# Changing a minibinder against RNA polymerase sigma-70

The surface covered by this binder lay on a fragment of the RNA polymerase subunit sigma-70. It consisted of several helices and their adjoining loops, with charged, polar and hydrophobic side chains intermixed. The binder had 68 residues and two helices. All structures and binding outcomes here were computed, and none was measured experimentally.

Target sequence: MTLQELSEHYQLRAQLEKDEDILYNLRMAAIPSAHPLDGMPRAPGVSDKVGALAIAIVDMEERISYLKERIAQQEGKISAWISTIENDQTRQIFRMRFIGCLTWAEVAQVIGGRNTENGVKSVCYRYLGASPDGCGGE

Starting binder: SRVKRILRRMIRRKQRILQRLKNMIMRVIMNGKKMGERERQRALFRLLKAHYKEAMVLNRLERALAAG

A model of the two together, with the target as the first chain:
């Protein structure tokens, strides 16, 4: 398992969460009762705005579906590899970061004590530098 | 373990926040006649968004706990 593989998985999940938030905003904007009624001018035609929102929603739904598929393809391999980590605290840091997709700051908060964002990050980078990539059955 | 106990505590706190947001949403719905319609819609949008964002955080925490 490489840092690149784990980082890619984290980035896919982070992007999925961002895209789901965007989709939520688009859907809320498409609801007539939630539409701003402040009278701000919108380019020619209300139908142009409704059509643009519909296209943006469909595009975002397709991106989200694609991200979910890619994440599912990786998840089993990553979870199995993390389970091979013998040190309990190290294993939990990897799980929180790369399966739970917590930020390094959130991971540090959960571990507590004198653990810092940079400290928990260093634990992961050091473990990956000491562990040959793909050794365990890749 | 200590990490799992802390995660469970954080999850319970988020569940309580979500319940408070749900109660606030219900109050706006039930008492919305005392507000202007525009004010009611803005309040609902703000509260629904807050509820959604907290639910996303809860999902991350639950995923981290279950992966153990």
């Amino acid at each position: 398992m490489t840092l690149q593989e784990l980082s890619e998985h984290y980035q896919l999940r982070a992007q999925l969460e961002k895209d789901e938030d965007i989709l939520y905003n688009l859907r809320m904007a498409a609801i007539p009762s939630a539409h701003p009624l402040d009278g701000m001018p919108r380019a020619p035609g209300v139908s142009d705005k409704v059509g643009a929102l519909a296209i943006a929603i469909v595009d975002m739904e397709e991106r989200i579906s694609y991200l979910k598929e890619r994440i599912a393809q990786q998840e089993g391999k990553i979870s199995a590899w993390i389970s091979t980590i013998e040190n309990d605290q190290t294993r939990q840091i990897f799980r929180m970061r790369f399966i739970g997709c917590l930020t390094w700051a959130e991971v540090a908060q959960v571990i507590g004590g004198r653990n810092t964002e940079n400290g928990v990050k260093s634990v992961c980078y050091r473990y990956l530098g000491a562990s040959p990539d793909g050794c365990g059955g890749e | 373990s200590r990490v799992k106990r802390i995660l469970r505590r954080m999850i319970r706190r988020k569940q309580r926040i979500l319940q408070r947001l749900k109660n606030m949403i219900m109050r706006v719905i039930m008492n919305g006649k005392k507000m202007g319609e525009r004010e009611r819609q803005r309040a609902l949008f703000r509260l629904l968004k807050a509820h959604y964002k907290e639910a996303m955080v809860l999902n991350r925490l639950e995923r981290a706990l279950a992966a153990g």

Each step was made on the current lead, the best design up to that point, and compared with it.

## Step 1: I6->V

I6 sat in the binder's first helix and had no assignable partner, because the starting design could not be placed reliably on the target. The predicted effect of I6->V was stronger binding, and the variant became the current lead. V6 packed against the target's V110. Valine is one carbon smaller than isoleucine, which may have let the helix sit closer.

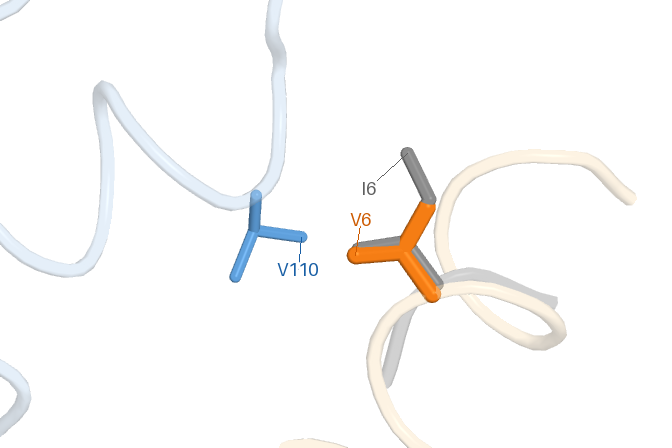
I6->V beside the target's V110, with the old side chain gray, the new one orange and target residues blue. Dashes in these pictures mark polar contacts in a single prediction; the discussion ignores those that don't recur across predictions.

## Step 2: L7->M and R38->E

L7 also rested on the target's V110, while R38, in the second helix, had no consistent partner. Once both changes were introduced, the predicted interaction weakened, and they were dropped. The binder's position became uncertain. Either the more flexible methionine or the charge reversal could have been responsible.

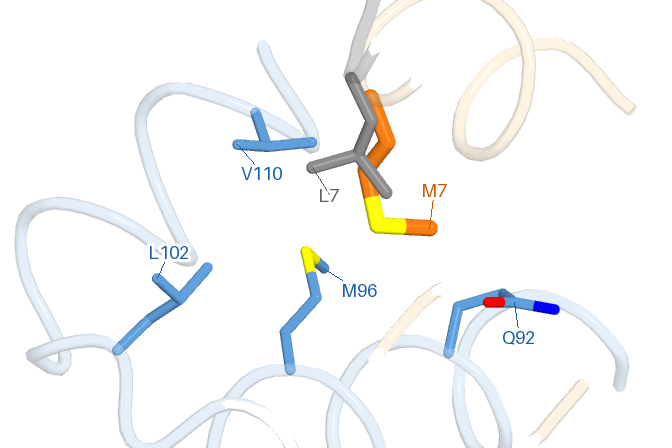
L7->M with the target's Q92, M96, L102 and V110.

## Step 3: E37->M and R60->H

In the second helix, E37 grazed the target's A34, and R60 lay against the target's E17 and C101, forming a salt bridge with E17. The calculation predicted much poorer binding, with no dependable placement. Histidine is short and mostly neutral, so a lost salt bridge was plausible, though E37->M could have contributed.

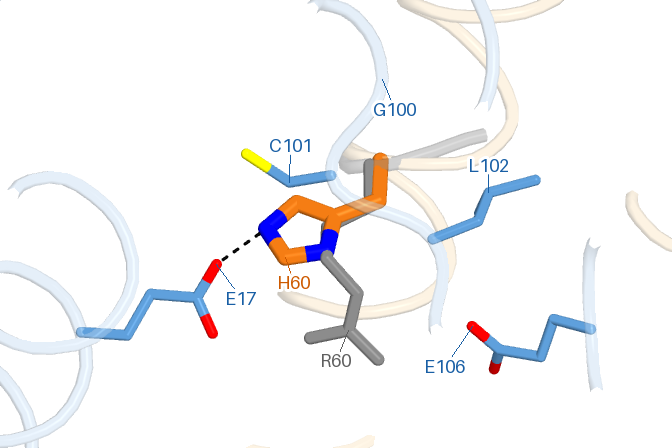
R60->H with the target's E17, C101 and E106.

## Step 4: M10->N and R38->G

M10 was another first-helix residue leaning on the target's V110, whereas R38 had no regular contact. Predicted affinity worsened sharply, and no clear binding mode remained. Asparagine offers little hydrophobic surface and glycine tends to loosen helices, so both changes were suspects.

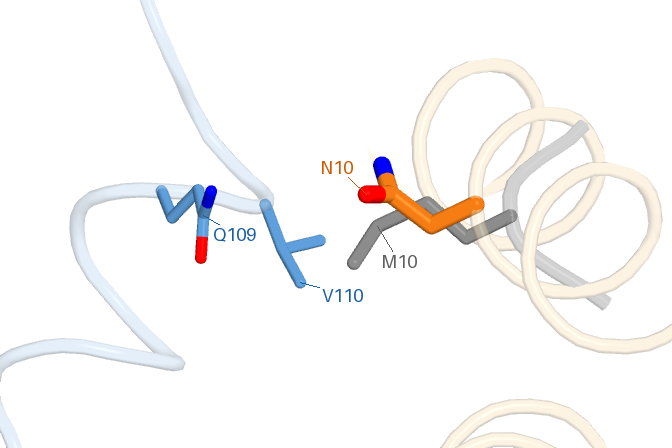
M10->N with the target's Q109 and V110.

## Step 5: V6->E and L7->F

V6 and L7 both packed against the target's V110. Replacing them was expected to weaken the complex greatly, and the variant had no settled orientation. A carboxylate and a bulky ring probably suited this small hydrophobic contact poorly, although their effects could not be separated.

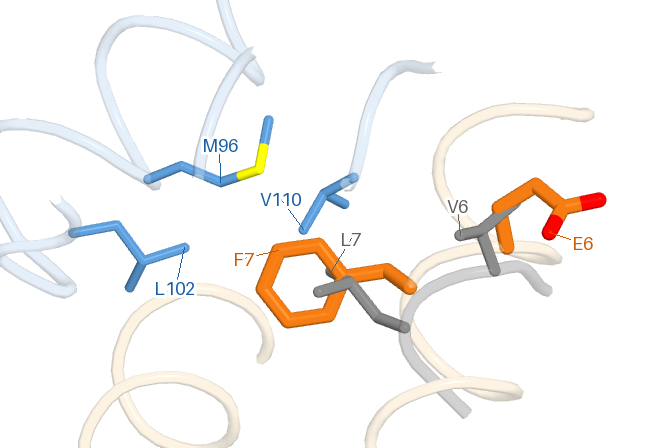
V6->E and L7->F with the target's M96, L102 and V110.

## Step 6: V6->M and M56->L

V6 touched the target's V110, and M56, in the second helix, lay against the target's E17. With both substitutions present, predicted binding appeared diminished and the docking became ambiguous. Both positions stayed hydrophobic, which hinted that shape mattered at one or both.

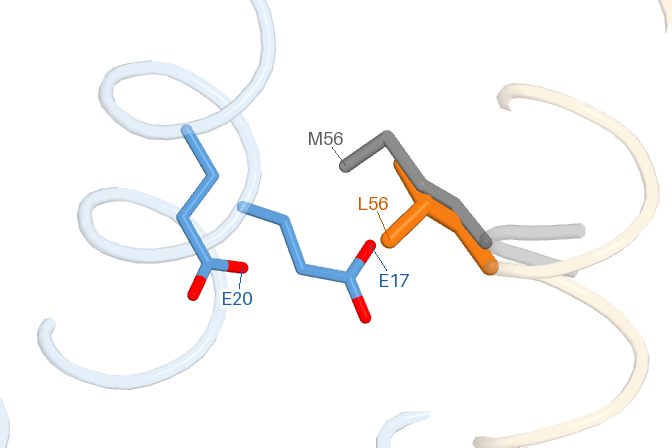
M56->L with the target's E17 and E20.

## Step 7: V6->L and A67->L

V6 lay on the target's V110. A67, at the end of the second helix, nestled against the target's R95 and I99, with a backbone hydrogen bond to R95. The computed effect of the two leucines was far weaker binding. No reliable arrangement emerged, perhaps because the extra bulk crowded one or both sites.

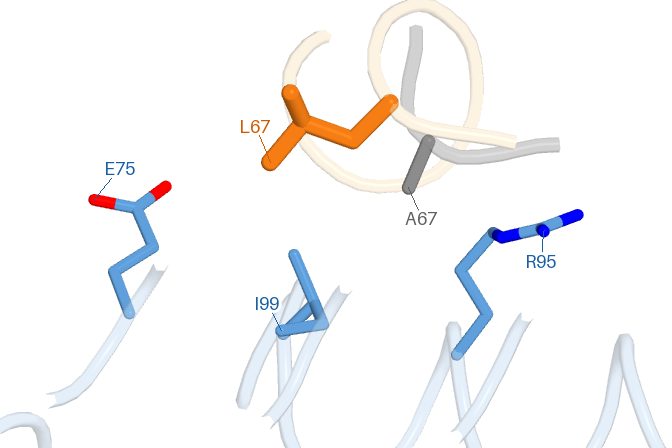
A67->L with the target's E75, R95 and I99.

## Step 8: L7->G and Y52->W

L7 covered the target's V110. Y52, midway along the second helix, packed on the target's D21 and Y24 and hydrogen-bonded to the backbone of E20. Once the pair was introduced, the modelled interaction weakened severely and lost its defined geometry. Glycine removed a packing side chain and tryptophan removed the tyrosine hydroxyl, and either could have mattered.

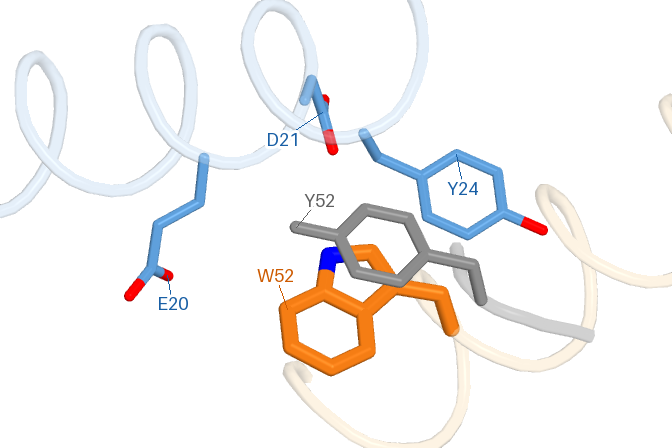
Y52->W with the target's E20, D21 and Y24.

## Step 9: A67->L

This time A67, the neighbor of the target's R95 and I99, was changed alone. The calculation predicted poorer binding, without a trustworthy placement, so leucine was probably too large here. The loss was milder than in step 7, implying that V6->L had carried a cost of its own.

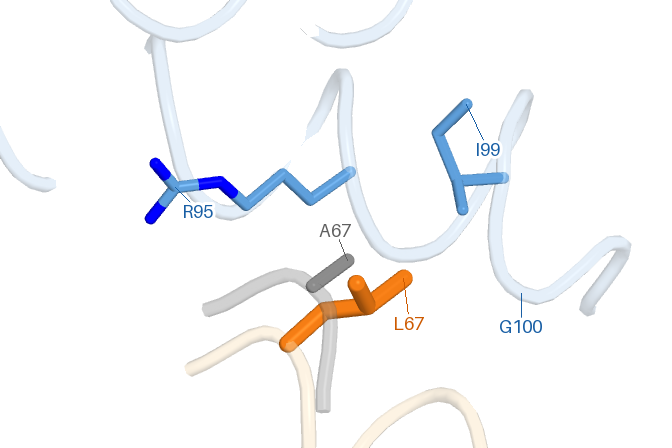
A67->L with the target's R95, I99 and G100.

## Step 10: L7->A and Y52->Q

L7 again supplied packing on the target's V110, and Y52 met the target's E20, D21 and Y24. Predicted affinity worsened, and the interface could not be resolved. The shorter side chain at 7 or the missing ring at 52 might have explained it. The current lead still carried only I6->V.

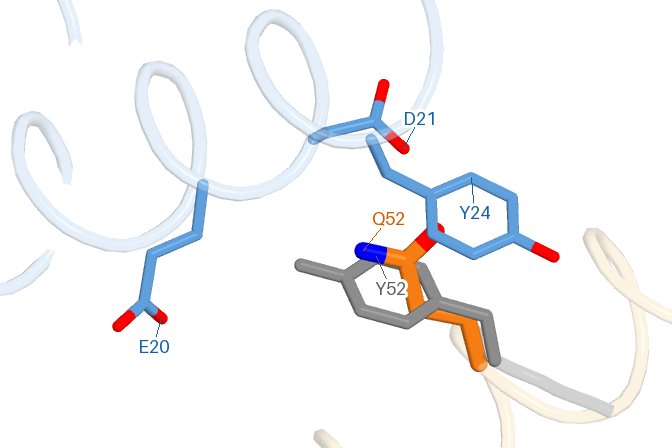
Y52->Q with the target's E20, D21 and Y24.

## Step 11: V57->W and R60->L

V57, in the second helix, made no lasting target contact, while R60 paired with the target's E17 and touched C101. These changes were expected to weaken the complex greatly, and the binder found no definite position. Leucine cannot form a salt bridge, though the large tryptophan may also have interfered.

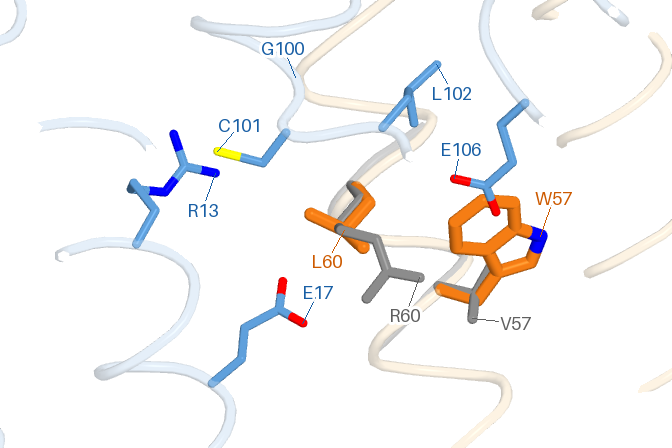
V57->W and R60->L, overlaid on the earlier design's pose, with the target's R13, E17, C101 and E106.

## Step 12: R60->I and R63->L

R60 bridged to the target's E17. One turn along, R63 bridged to the target's E75 and packed against the like-charged R13. Without the two arginines, modelled binding appeared much diminished and the orientation was unclear. Any relief of repulsion from R13 was presumably outweighed by the lost ion pairs.

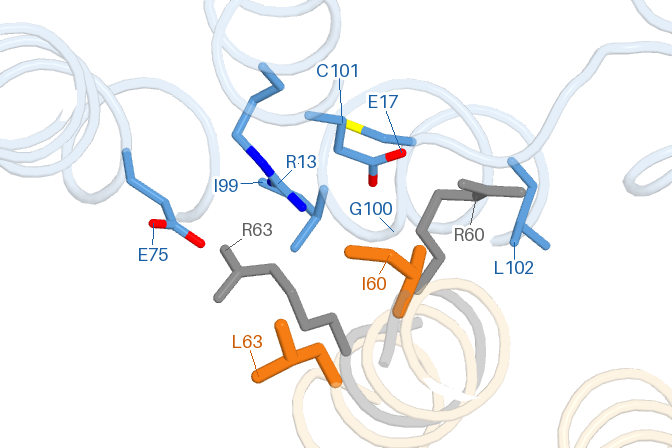
R60->I and R63->L, overlaid on the earlier design's pose, with the target's R13, E17 and E75.

## Step 13: L61->K

L61, in the second helix, only brushed the target's L102. The predicted effect of lysine was far weaker binding, with no credible docking. So slight a contact did not explain the loss. Possibly the charge was poorly tolerated near L102, or leucine had helped hold the binder's helices together.

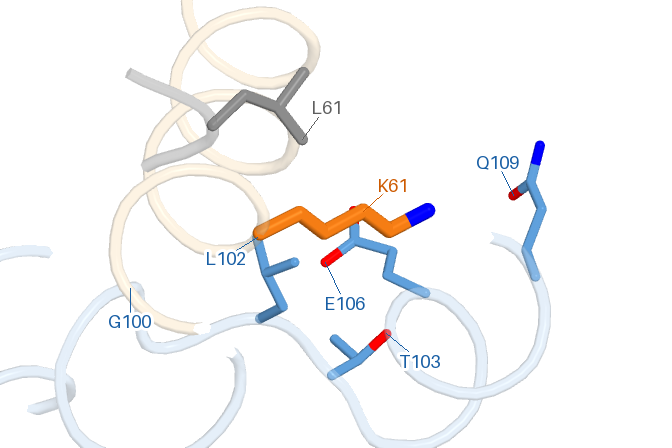
L61->K, overlaid on the earlier design's pose, with the target's L102, E106 and Q109.

## Step 14: Q41->H and A64->M

Along the second helix, Q41 skimmed the target's P32, S33 and A34, and A64 sat against the target's M96 and L102. Once both were replaced, the predicted interaction weakened greatly and could not be located with confidence. Methionine may have overfilled the space around alanine, but Q41->H was not excluded.

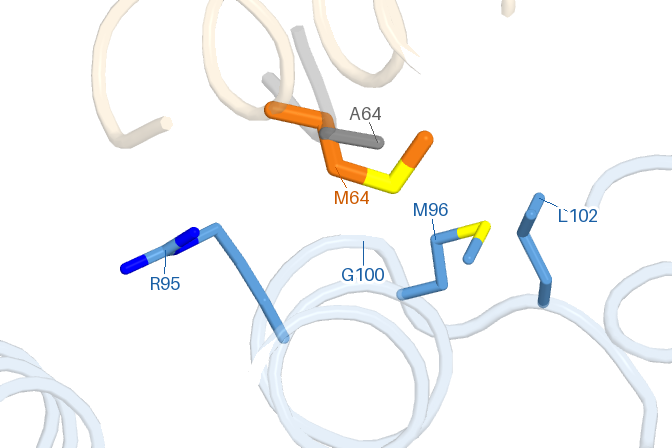
A64->M with the target's R95, M96, G100 and L102.

## Step 15: R60->E

Here R60, the salt-bridge partner of the target's E17, was changed alone. The calculation predicted much poorer binding and gave no firm placement. Glutamate would have faced an acid with another acid. Together with the histidine, leucine and isoleucine variants, this pointed to a need for positive charge at 60.

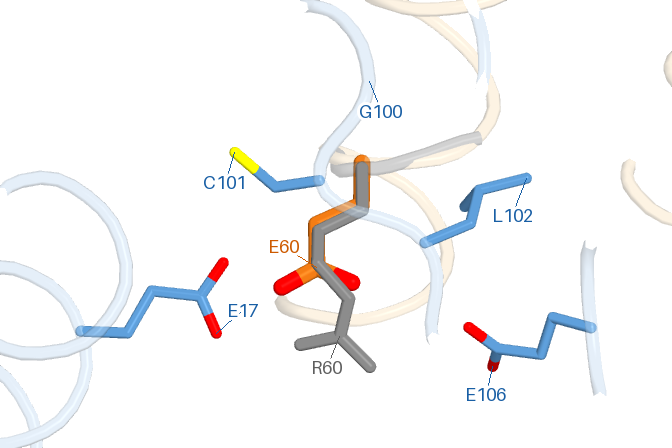
R60->E, overlaid on the earlier design's pose, with the target's E17, C101 and E106.

## Step 16: L48->M and Y52->H

L48, in the second helix, packed on the target's M28 and made a backbone hydrogen bond to Y24. Y52 contacted the target's E20, D21 and Y24. Predicted affinity improved, and the current lead took both changes.

M48 kept the leucine's contacts. H52 still lay on Y24, but hydrogen-bonded to D21 instead of the E20 backbone. A compact polar ring may have suited this mixed acidic and aromatic patch, though neither change was tried alone.

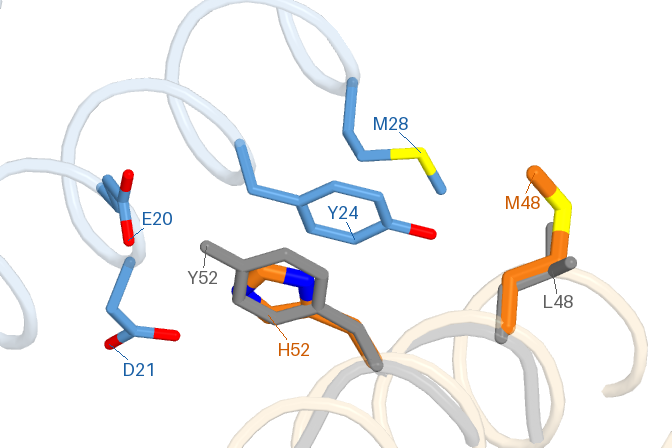
L48->M and Y52->H with the target's E20, D21, Y24 and M28.

## Step 17: M56->F

In the current lead, M56 made only glancing contact with the target's E17 and D21. Phenylalanine was expected to leave the complex about as stable as before, and it was not kept. The ring did pack against the target's E17, E20 and D21, but hydrophobic surface laid on carboxylates probably earned little.

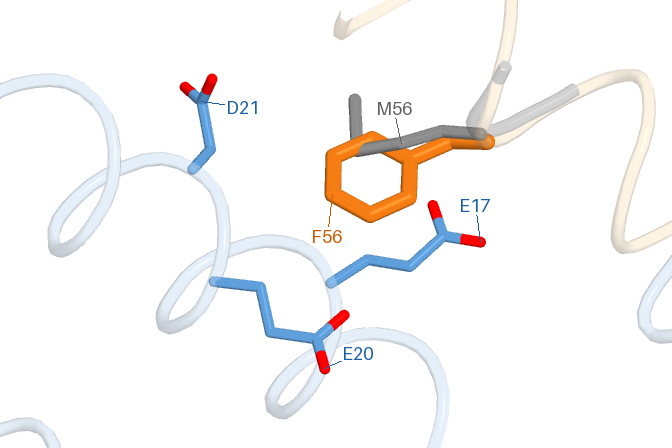
M56->F with the target's E17, E20 and D21.

## Step 18: V3->N and G68->L

V3, near the start of the first helix, packed on the target's Q92 and M96. G68, the binder's last residue, scarcely reached the target's Q92 and R95. With both changed, predicted binding appeared greatly enhanced, and the variant became the current lead.

N3 hydrogen-bonded to the target's Q89 and Q92 and touched V110, while L68 packed against the target's Q92, R95 and M96. The binder's M10 gained contact with the target's Q109, and A67 lost its packing on R95. The changes may have been complementary, with asparagine satisfying the glutamines as leucine took over the covering of M96.

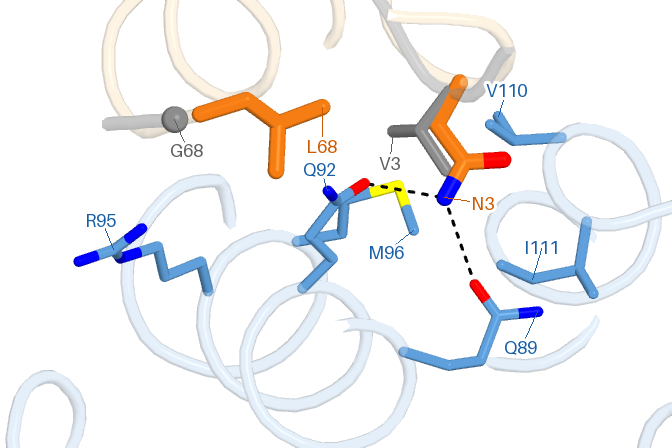
V3->N and G68->L with the target's Q89, Q92, R95, M96 and V110.

## What the target wanted from a binder

The best design came from step 18 and carried V3->N, I6->V, L48->M, Y52->H and G68->L. It had a well-defined modelled interface and was predicted to bind far better than the start.

Final binder: SRNKRVLRRMIRRKQRILQRLKNMIMRVIMNGKKMGERERQRALFRLMKAHHKEAMVLNRLERALAAL

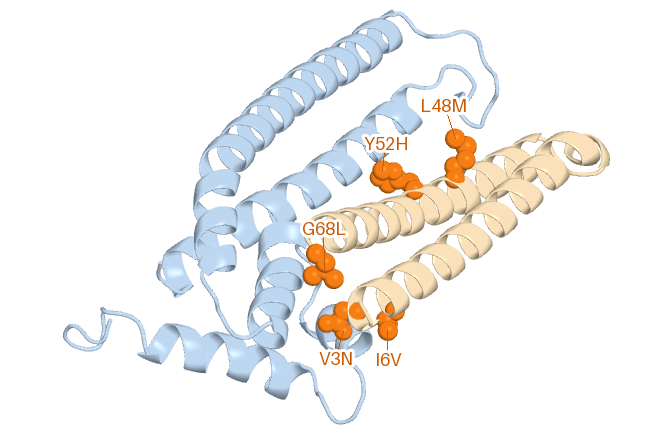
The final complex, with the target pale blue, the binder pale orange and side chains differing from the start as orange spheres.

On the first helix, the predictions favored hydrophobic V6, L7 and M10 around the target's V110, with the clearest evidence for valine at 6. Polar groups lay beside them: N3 bonded to the target's glutamines, and R2, never varied, to the backbone of V110 and I111.

On the second helix, they favored arginine at 60, which finally bridged to the target's E17 and E106, while R63 bonded to the target's backbone at I99 and G100. Small residues seemed to suit 67, against the target's I99, and less certainly 64, against M96 and L102. Leucine at 68, favored jointly with N3, covered the target's M96. M48 and H52 were favored as a pair at the target's Y24, although the hydrogen bond to D21 did not persist in the final model.

The predictions argued against an acid at 60, lysine at 61 and leucine at 67 and, less cleanly, against larger residues at 6 or replacing L7. Extra aromatic contact at 56 brought no predicted gain.